The starting design is an antibody Fv directed at the bacterial small ribosomal subunit protein uS5.

Target: MRRMIRKNTRIKDEFDSKLLDLARVSHTRAGGKKIRFRAVMVIGNKKGKVGVASASGLDVAAAIGKATRLAKKKAIEVPTINETIPHEVFAKFSSAKVLLKPQKKGRGLVAGGTVRVICSLAGIKNISSKVLGTTRNKLNNAMAVIKALKQLKTRN

Starting design: VH: DVQLVESGGGLVQPGGSRKLSCSASGFYIIIRKMHWVRQAPEKGLEWVAYIEQVDNETYYADTVKGRFTISRDDPKNTLFLQMTSLRSEDTAMYYCVRDFDSLIDEGGNFWGQGTTLTVSS VL: DIVMTQATSSVPVTPGESVSISCRSSKSLKNSSGDDLLYWFLQRPGQSPQLLIYRASNRVSGVPDRFSGSGSGTAFTLTISRLEAEDVGVYYCMQDLFYPITFGAGTKLELK

Modelled complex:
Amino acid sequence: MRRMIRKNTRIKDEFDSKLLDLARVSHTRAGGKKIRFRAVMVIGNKKGKVGVASASGLDVAAAIGKATRLAKKKAIEVPTINETIPHEVFAKFSSAKVLLKPQKKGRGLVAGGTVRVICSLAGIKNISSKVLGTTRNKLNNAMAVIKALKQLKTRN
Amino acid sequence: DVQLVESGGGLVQPGGSRKLSCSASGFYIIIRKMHWVRQAPEKGLEWVAYIEQVDNETYYADTVKGRFTISRDDPKNTLFLQMTSLRSEDTAMYYCVRDFDSLIDEGGNFWGQGTTLTVSS
Amino acid sequence: DIVMTQATSSVPVTPGESVSISCRSSKSLKNSSGDDLLYWFLQRPGQSPQLLIYRASNRVSGVPDRFSGSGSGTAFTLTISRLEAEDVGVYYCMQDLFYPITFGAGTKLELK
Repeated sequence: MRRMIRKNTRIKDEFDSKLLDLARVSHTRAGGKKIRFRAVMVIGNKKGKVGVASASGLDVAAAIGKATRLAKKKAIEVPTINETIPHEVFAKFSSAKVLLKPQKKGRGLVAGGTVRVICSLAGIKNISSKVLGTTRNKLNNAMAVIKALKQLKTRN
Repeated sequence: DVQLVESGGGLVQPGGSRKLSCSASGFYIIIRKMHWVRQAPEKGLEWVAYIEQVDNETYYADTVKGRFTISRDDPKNTLFLQMTSLRSEDTAMYYCVRDFDSLIDEGGNFWGQGTTLTVSS
Repeated sequence: DIVMTQATSSVPVTPGESVSISCRSSKSLKNSSGDDLLYWFLQRPGQSPQLLIYRASNRVSGVPDRFSGSGSGTAFTLTISRLEAEDVGVYYCMQDLFYPITFGAGTKLELK
């Protein structure tokens, strides 16, 4: 059989990953229970790239692996100025609503939960947020953050 | 808490085989870069092998190519080093190592306590 | 292979002094993003190595601020100010830009 491919190249994968949510899902009927796992992954390089995705699999590792590959494919570029975002943005995704505001250098991440994870992985050092929706759905909140970050524009 | 526990070392004759294991807890090894690093008695550190996150791509030091195989069992959260054609110069403490760089986690790098392999007649 | 050179193998030290340990690479360690992929580890006697500094100058959380990394490209320095007795051990530099990943030979700090 062919041997493992050896790469004498520079290390190129700079993404780190965070498991945002993991759920065990059972389906009944049609001949018994089926157990699947659903993972929500955030990936980022702390230099402006961040991605979020959800995937299912027959075991935890399969769900995580699939979600990670999909999150890398969906990754976006987030512009930053002075270690913060260039301007205030708002987005809604399903019932999730998020407002992101630039913050002065040294203020840190004034954000919790899902917003904190995504901004940290994007390399945003100073930002504040308000989660304005009532949903606890971590994927929907993450998607609202991504949608807000996609709206960012740079200007001189 | 992150833990890495190596096992499977011991005494082996030259030309023999041995499989080292590293049981991981507190994180999922599929999303981390995992390495084996060894240290011969009273010597420095030598990188041995690496397995890429998710994609299972592997890399080896020239000194072990063709003899050692790194692998993992993602459902069991366990890393392996299969060693064959062992030589006396493979005698070392073998460390299981998570990442050398973490972009999200300030404590991203982590070393197990090691397992000792002795290759001697 | 990238050769990592720590010219000094051993340094006798006294608590309270400042010590610098050098590391030189045979090739630039700067990646396309402008980061230097150079890492410093301490191995205390009888212990596993511990990462102190990542990407040349960033201190790992929980590492005392008396440890600092500097340098770029091919030349790097770890500086320990106000050295404490617990800082004795072997210090290794490592590069993680090129395969194979390579370590320096180590610099041992030992009490006089």

Numbering is sequential along each chain; binder residues are marked heavy or light, and unmarked residues are the target's. Heavy Tyr28, Ile30 and Ile31 cover a hydrophobic patch around helical Ile64, CDR-H3 reaches Lys18, Lys46 and Leu121, and CDR-L1 meets Glu14 and Lys47. All structures and binding effects here are computed estimates, untested by experiment.

Problem. Heavy Lys33 (CDR-H1) hydrogen-bonds to the Asp13 backbone, heavy Asp55 (CDR-H2) grazes Arg69, and heavy Ile104 (CDR-H3) rests on Lys18 and Leu121. True or false: heavy Lys33Arg + Asp55Glu + Ile104Phe is predicted to bind less tightly than the start.

Solution. False; modelled binding is tighter, and this becomes the working design. Heavy Arg33 also bonds to the Phe15 backbone, heavy Glu55 forms a salt bridge with Arg69, and heavy Phe104 keeps its predecessor's partners. Longer reach and a larger hydrophobic surface may both help.

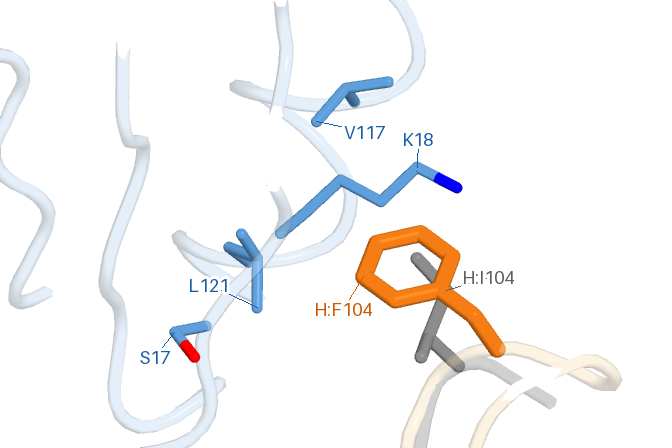
Heavy Ile104Phe near Lys18 and Leu121, with the old binder overlaid on the new pose (old side chain gray, new orange, target blue). In every panel, a dashed line is a polar contact in that particular model; only those that persist from model to model count as bonds in the text.

Problem. Light Asp96 (CDR-L3) forms a salt bridge with Lys12. Does light Asp96Trp show enhanced predicted affinity over the working design?

Solution. Yes, predicted affinity is enhanced, and the mutation is kept. The tryptophan makes no stable target contact, but the pose shifts: heavy Ile31 reaches Met41, and heavy Arg33 escapes the like charge of Lys12. The benefit may be indirect.

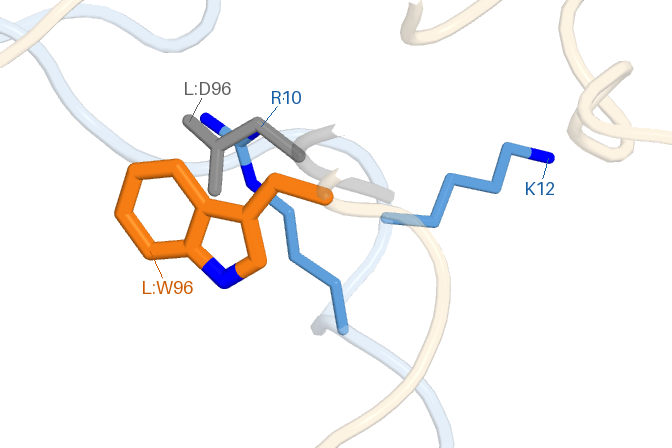
Light Asp96Trp beside Arg10 and Lys12.

Problem. Heavy Ile30 lies against Ile64, light Ser32 (CDR-L1) has no lasting contact, and light Leu97 (CDR-L3) skims Thr9 and Arg10. Explain what heavy Ile30Arg + light Ser32Gly + light Leu97Lys does to predicted binding.

Solution. It greatly impairs predicted binding and is dropped. No reliable pose emerges. Positive charges beside a hydrophobic patch and Arg10 are plausible but unproven causes.

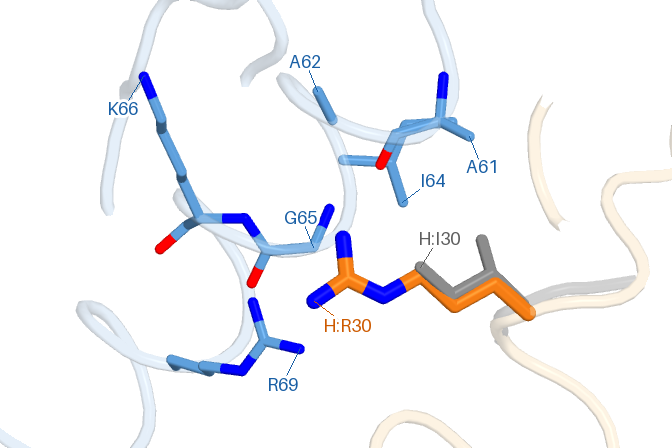
Heavy Ile30Arg, overlaid on the earlier pose, near Ala61, Ile64 and Arg69.

Problem. In CDR-L3, light Trp96 has no stable partner, light Phe98 brushes Asn8 and Thr9, and light Tyr99 pairs backbones with Asn8. Characterise the predicted outcome of light Trp96Asp + Phe98Tyr + Tyr99Val.

Solution. Predicted binding is impaired, so the working design stands. Light Tyr98 contacts Thr9 and Ile11, light Val99 pairs with Arg10, and the Lys12 salt bridge returns. However, the pose shifts and heavy Arg33 again approaches Lys12, perhaps outweighing those gains.

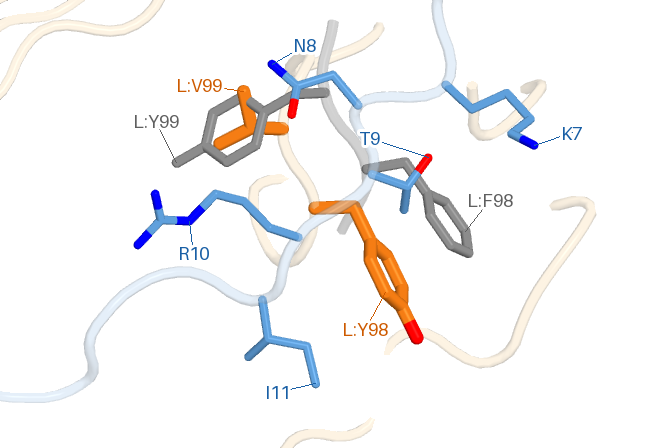
Light Phe98Tyr + Tyr99Val along Thr9, Arg10 and Ile11.

Problem. Heavy Ser102 (CDR-H3) hydrogen-bonds to Asp16, light Asp35 (CDR-L1) holds no contact, and light Leu97 skims Thr9 and Arg10. True or false: heavy Ser102Ala + light Asp35Ser + light Leu97Met is predicted to bind less tightly than the working design.

Solution. False; computed binding is roughly equal, and nothing is kept. Alanine cannot make the serine's bond, but heavy Arg33 gains a salt bridge to Asp16 and light Met97 pairs backbones with Arg10, possibly compensating.

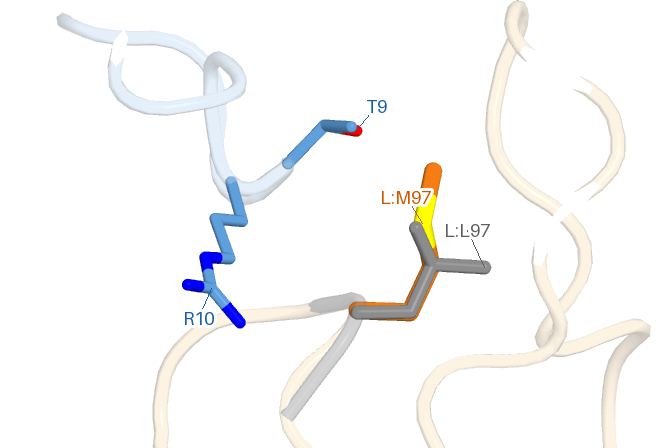
Light Leu97Met beside Thr9 and Arg10.

Problem. Light Phe98 and Tyr99 sit by Asn8, while light Pro100 has no steady partner. Does light Phe98Tyr + Tyr99Val + Pro100Ser show enhanced predicted affinity?

Solution. Yes, modelled affinity is enhanced, giving a new working design. Light Tyr98 lies on Thr9 and Ile11, light Val99 contacts Asn8, Arg10 and Lys12 and pairs backbones with Arg10, and light Ser100 meets Asn8. CDR-L3 seems to fit this target loop more closely. The earlier mutant sharing two of these mutations had light Asp96 and Pro100, so either could explain the difference.

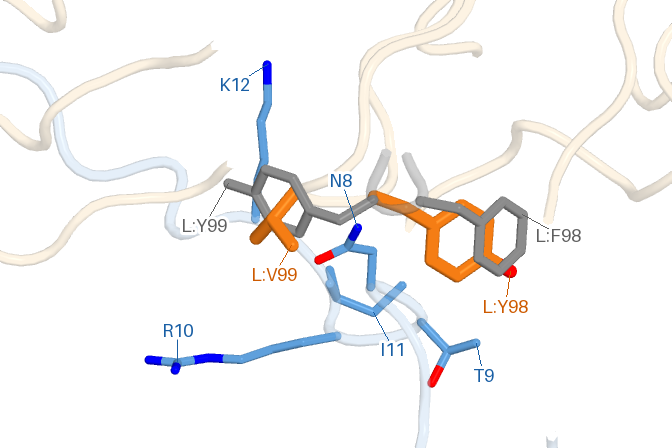
Light Phe98Tyr + Tyr99Val along Asn8 to Lys12, with the old binder overlaid on the new pose.

Problem. Light Asp35 makes no lasting target contact. Explain what light Asp35Glu does to predicted binding.

Solution. It leaves predicted binding about unchanged and is not kept. The longer acid approaches the like charge of Glu14, apparently at little cost.

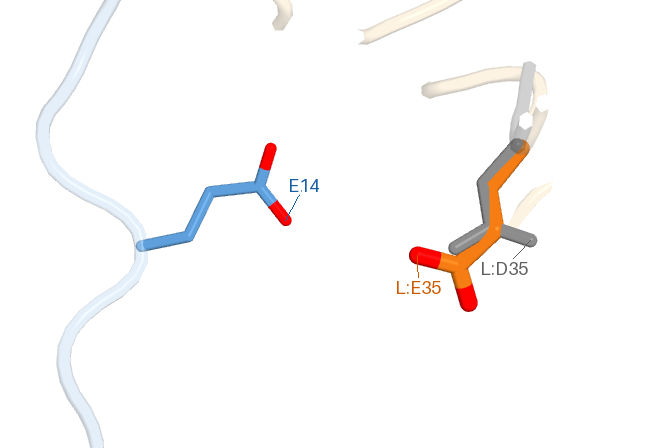
Light Asp35Glu near Glu14.

Problem. Heavy Tyr28 covers Leu19, Leu22, Val60 and Ile64, heavy Ile30 covers Ala61 and Ile64, and light Ser100 touches Asn8. Characterise the predicted outcome of heavy Tyr28Lys + heavy Ile30Asn + light Ser100Val.

Solution. Computed binding is impaired, and the mutant is discarded. Heavy Lys28 loses both leucines, heavy Asn30 gives up Ile64 while bonding to the Ala61 backbone, and the Arg69 salt bridge disappears. Light Val100 still touches Asn8. Polar side chains probably cover the hydrophobic patch poorly.

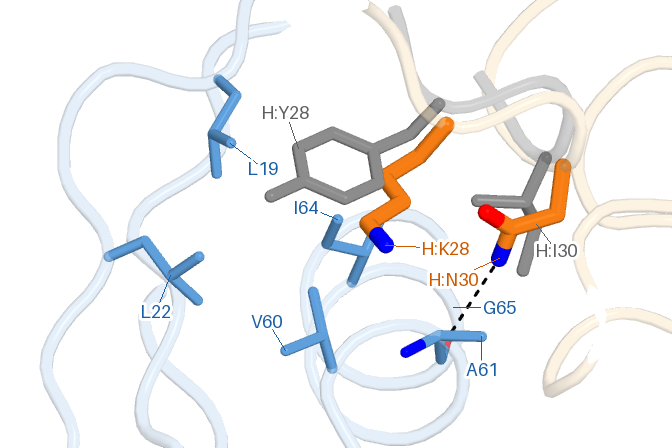
Heavy Tyr28Lys + Ile30Asn near Leu19, Leu22, Ala61 and Ile64.

Problem. Light Ser33 (CDR-L1) rests against Lys47. True or false: light Ser33Ile is predicted to bind less tightly than the working design.

Solution. False; modelled binding is roughly equal, and serine stays. Isoleucine touches the same lysine, suggesting that extra bulk offers little here.

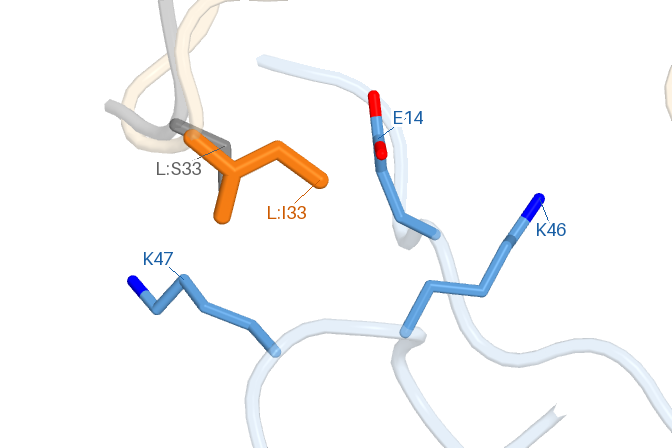
Light Ser33Ile near Glu14, Lys46 and Lys47.

Problem. Heavy Asp99 (CDR-H3) has no stable target contact. Does heavy Asp99Glu show enhanced predicted affinity?

Solution. No, predicted affinity is diminished, and aspartate stays. Glutamate also lacks a partner, yet heavy Tyr28 loses Leu19 and Ile64. The longer side chain may disturb neighbouring loops; its own contacts explain nothing.

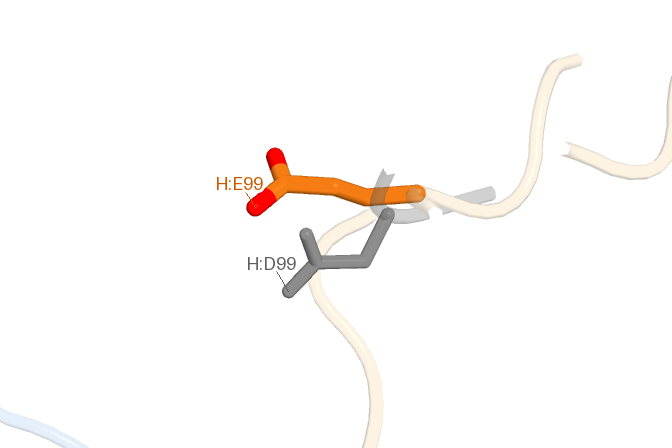
Heavy Asp99Glu, with the old binder overlaid on the new pose and no target residue close enough to draw.

Problem. Heavy Ile30 contacts Ala61 and Ile64, heavy Tyr50 (CDR-H2) grazes Lys12, and heavy Ser102 bonds to Asp16. Explain what heavy Ile30Val + Tyr50Phe + Ser102Ala does to predicted binding.

Solution. It severely impairs modelled binding and is dropped. Heavy Val30 keeps only Ile64, the other two positions lose contact, and heavy Asp101 loses its Lys12 salt bridge. Trimming a methyl and two hydroxyls may loosen several regions together. Heavy Ser102Ala was tolerated in other company, so it is unlikely to be the whole cause.

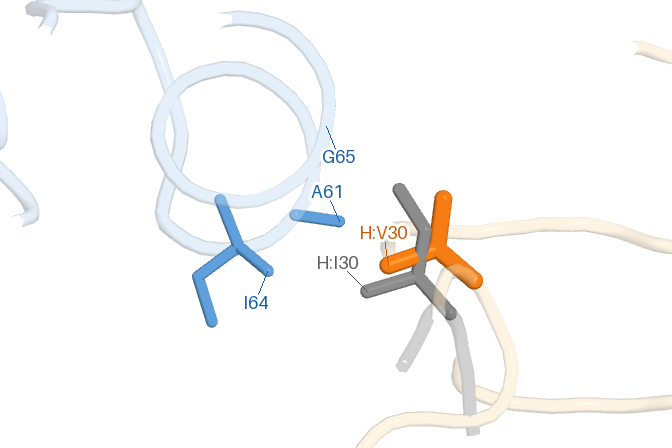
Heavy Ile30Val beside Ala61, Ile64 and Gly65.

Problem. Heavy Arg33 bonds to the Asp13 and Phe15 backbones, heavy Tyr59 (CDR-H2) brushes Arg10, and heavy Asp101 (CDR-H3) engages Lys12 and Lys46. Characterise the predicted outcome of heavy Arg33Lys + Tyr59Lys + Asp101Gly.

Solution. Predicted binding is impaired, so none is kept. Heavy Lys33 and Gly101 make only glancing contacts, and heavy Lys59 makes no steady one. Losing arginine's branched hydrogen-bond donor and the acid facing Lys12 probably contributes.

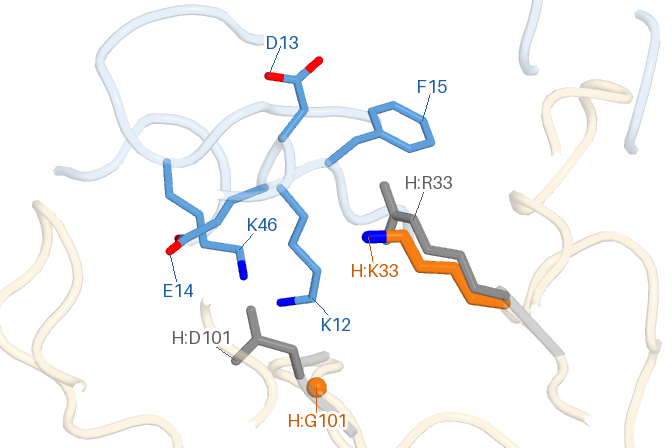
Heavy Arg33Lys + Asp101Gly near Lys12, Asp13, Phe15 and Lys46.

Problem. Heavy Gly107 (CDR-H3) has no lasting contact. True or false: heavy Gly107Asp is predicted to bind less tightly than the working design.

Solution. False; computed binding is roughly equal, and glycine stays. The aspartate forms a salt bridge with Lys18, but heavy Ser102, Leu103 and Phe104 lose contacts with Asp16, perhaps cancelling the gain.

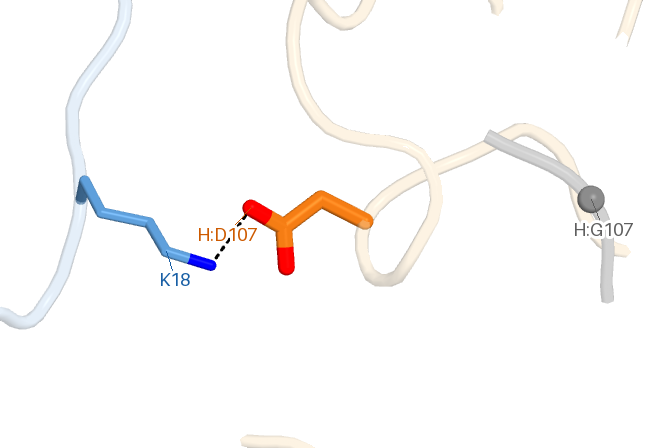
Heavy Gly107Asp near Lys18, with the old binder overlaid on the new pose.

Problem. Heavy Arg32 (CDR-H1) forms a salt bridge with Asp16 and bonds to the Ser17 backbone; light Asn31 and Ser32 hydrogen-bond to Glu14 and Lys47, respectively. Does heavy Arg32Leu + light Asn31Lys + light Ser32Tyr show enhanced predicted affinity?

Solution. No, modelled affinity is sharply diminished, and the mutant is discarded. All these bonds vanish, as do CDR-H3 hydrogen bonds to Asp16. Leucine cannot replace arginine's polar interactions, and the larger light-chain residues may fit poorly.

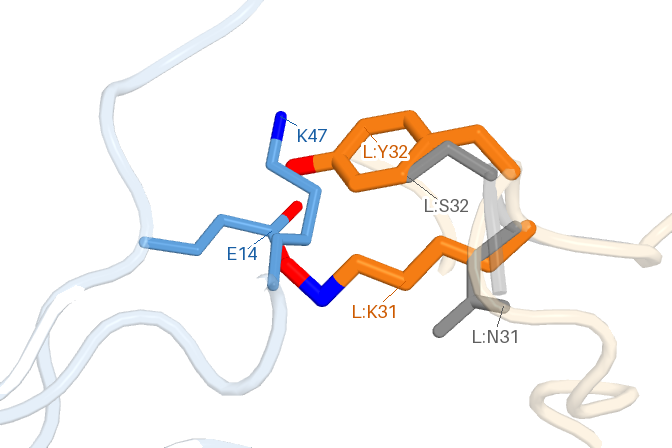
Light Asn31Lys + Ser32Tyr near Glu14 and Lys47, with the old binder overlaid on the new pose.

Problem. Light Trp96 now lies against Lys12 and bonds to it through its own backbone. Explain what light Trp96Asp does to predicted binding.

Solution. It impairs predicted binding, and tryptophan stays. Aspartate regains the Lys12 salt bridge, but heavy Arg32 loses Asp16 and Ser17, and heavy Ile31 loses Met41. Tryptophan probably supports a better overall pose, consistent with both earlier mutants at this position.

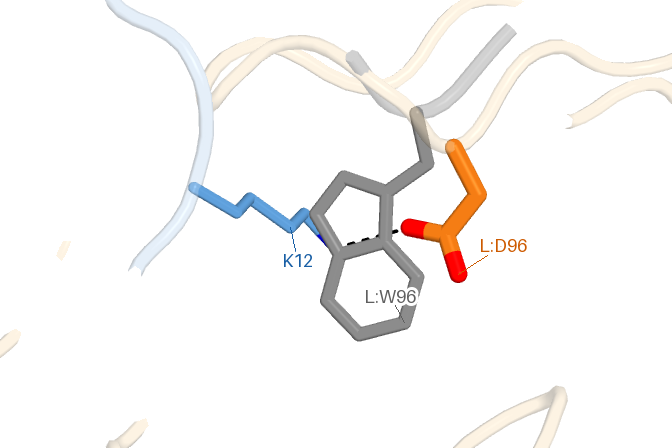
Light Trp96Asp beside Lys12.

The best design combines heavy Lys33Arg + Asp55Glu + Ile104Phe with light Asp96Trp + Phe98Tyr + Tyr99Val + Pro100Ser. It is predicted to bind far better than the start, with a confidently modelled interface.

Final design: VH: DVQLVESGGGLVQPGGSRKLSCSASGFYIIIRRMHWVRQAPEKGLEWVAYIEQVENETYYADTVKGRFTISRDDPKNTLFLQMTSLRSEDTAMYYCVRDFDSLFDEGGNFWGQGTTLTVSS VL: DIVMTQATSSVPVTPGESVSISCRSSKSLKNSSGDDLLYWFLQRPGQSPQLLIYRASNRVSGVPDRFSGSGSGTAFTLTISRLEAEDVGVYYCMQWLYVSITFGAGTKLELK

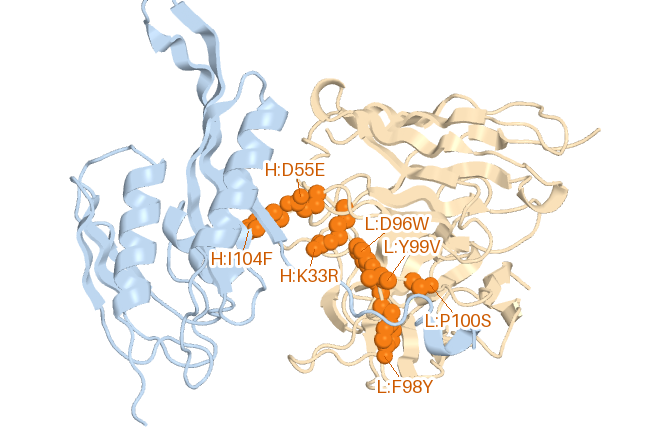
The final complex, with the target pale blue, the binder pale orange and side chains that differ from the start as orange spheres.

For this target, the predictions favor hydrophobic cover on two patches: heavy Tyr28, Ile30 and Ile31 around Ile64, and heavy Leu103 and Phe104 around Leu121. Between them, they favor arginines at heavy 32 and 33 to grip the stretch from Asp13 to Ser17, acids at heavy 55 and 101 facing Arg69 and Lys12, and small polar residues at light 31 and 32. Along the loop from Asn8 to Lys12, they favor light Trp96, which has the clearest individual support, with light Tyr98, Val99 and Ser100 as a group. They argue against polar replacements on the Ile64 patch, lengthening heavy Asp99, and adding salt bridges at the expense of contacts around Asp16.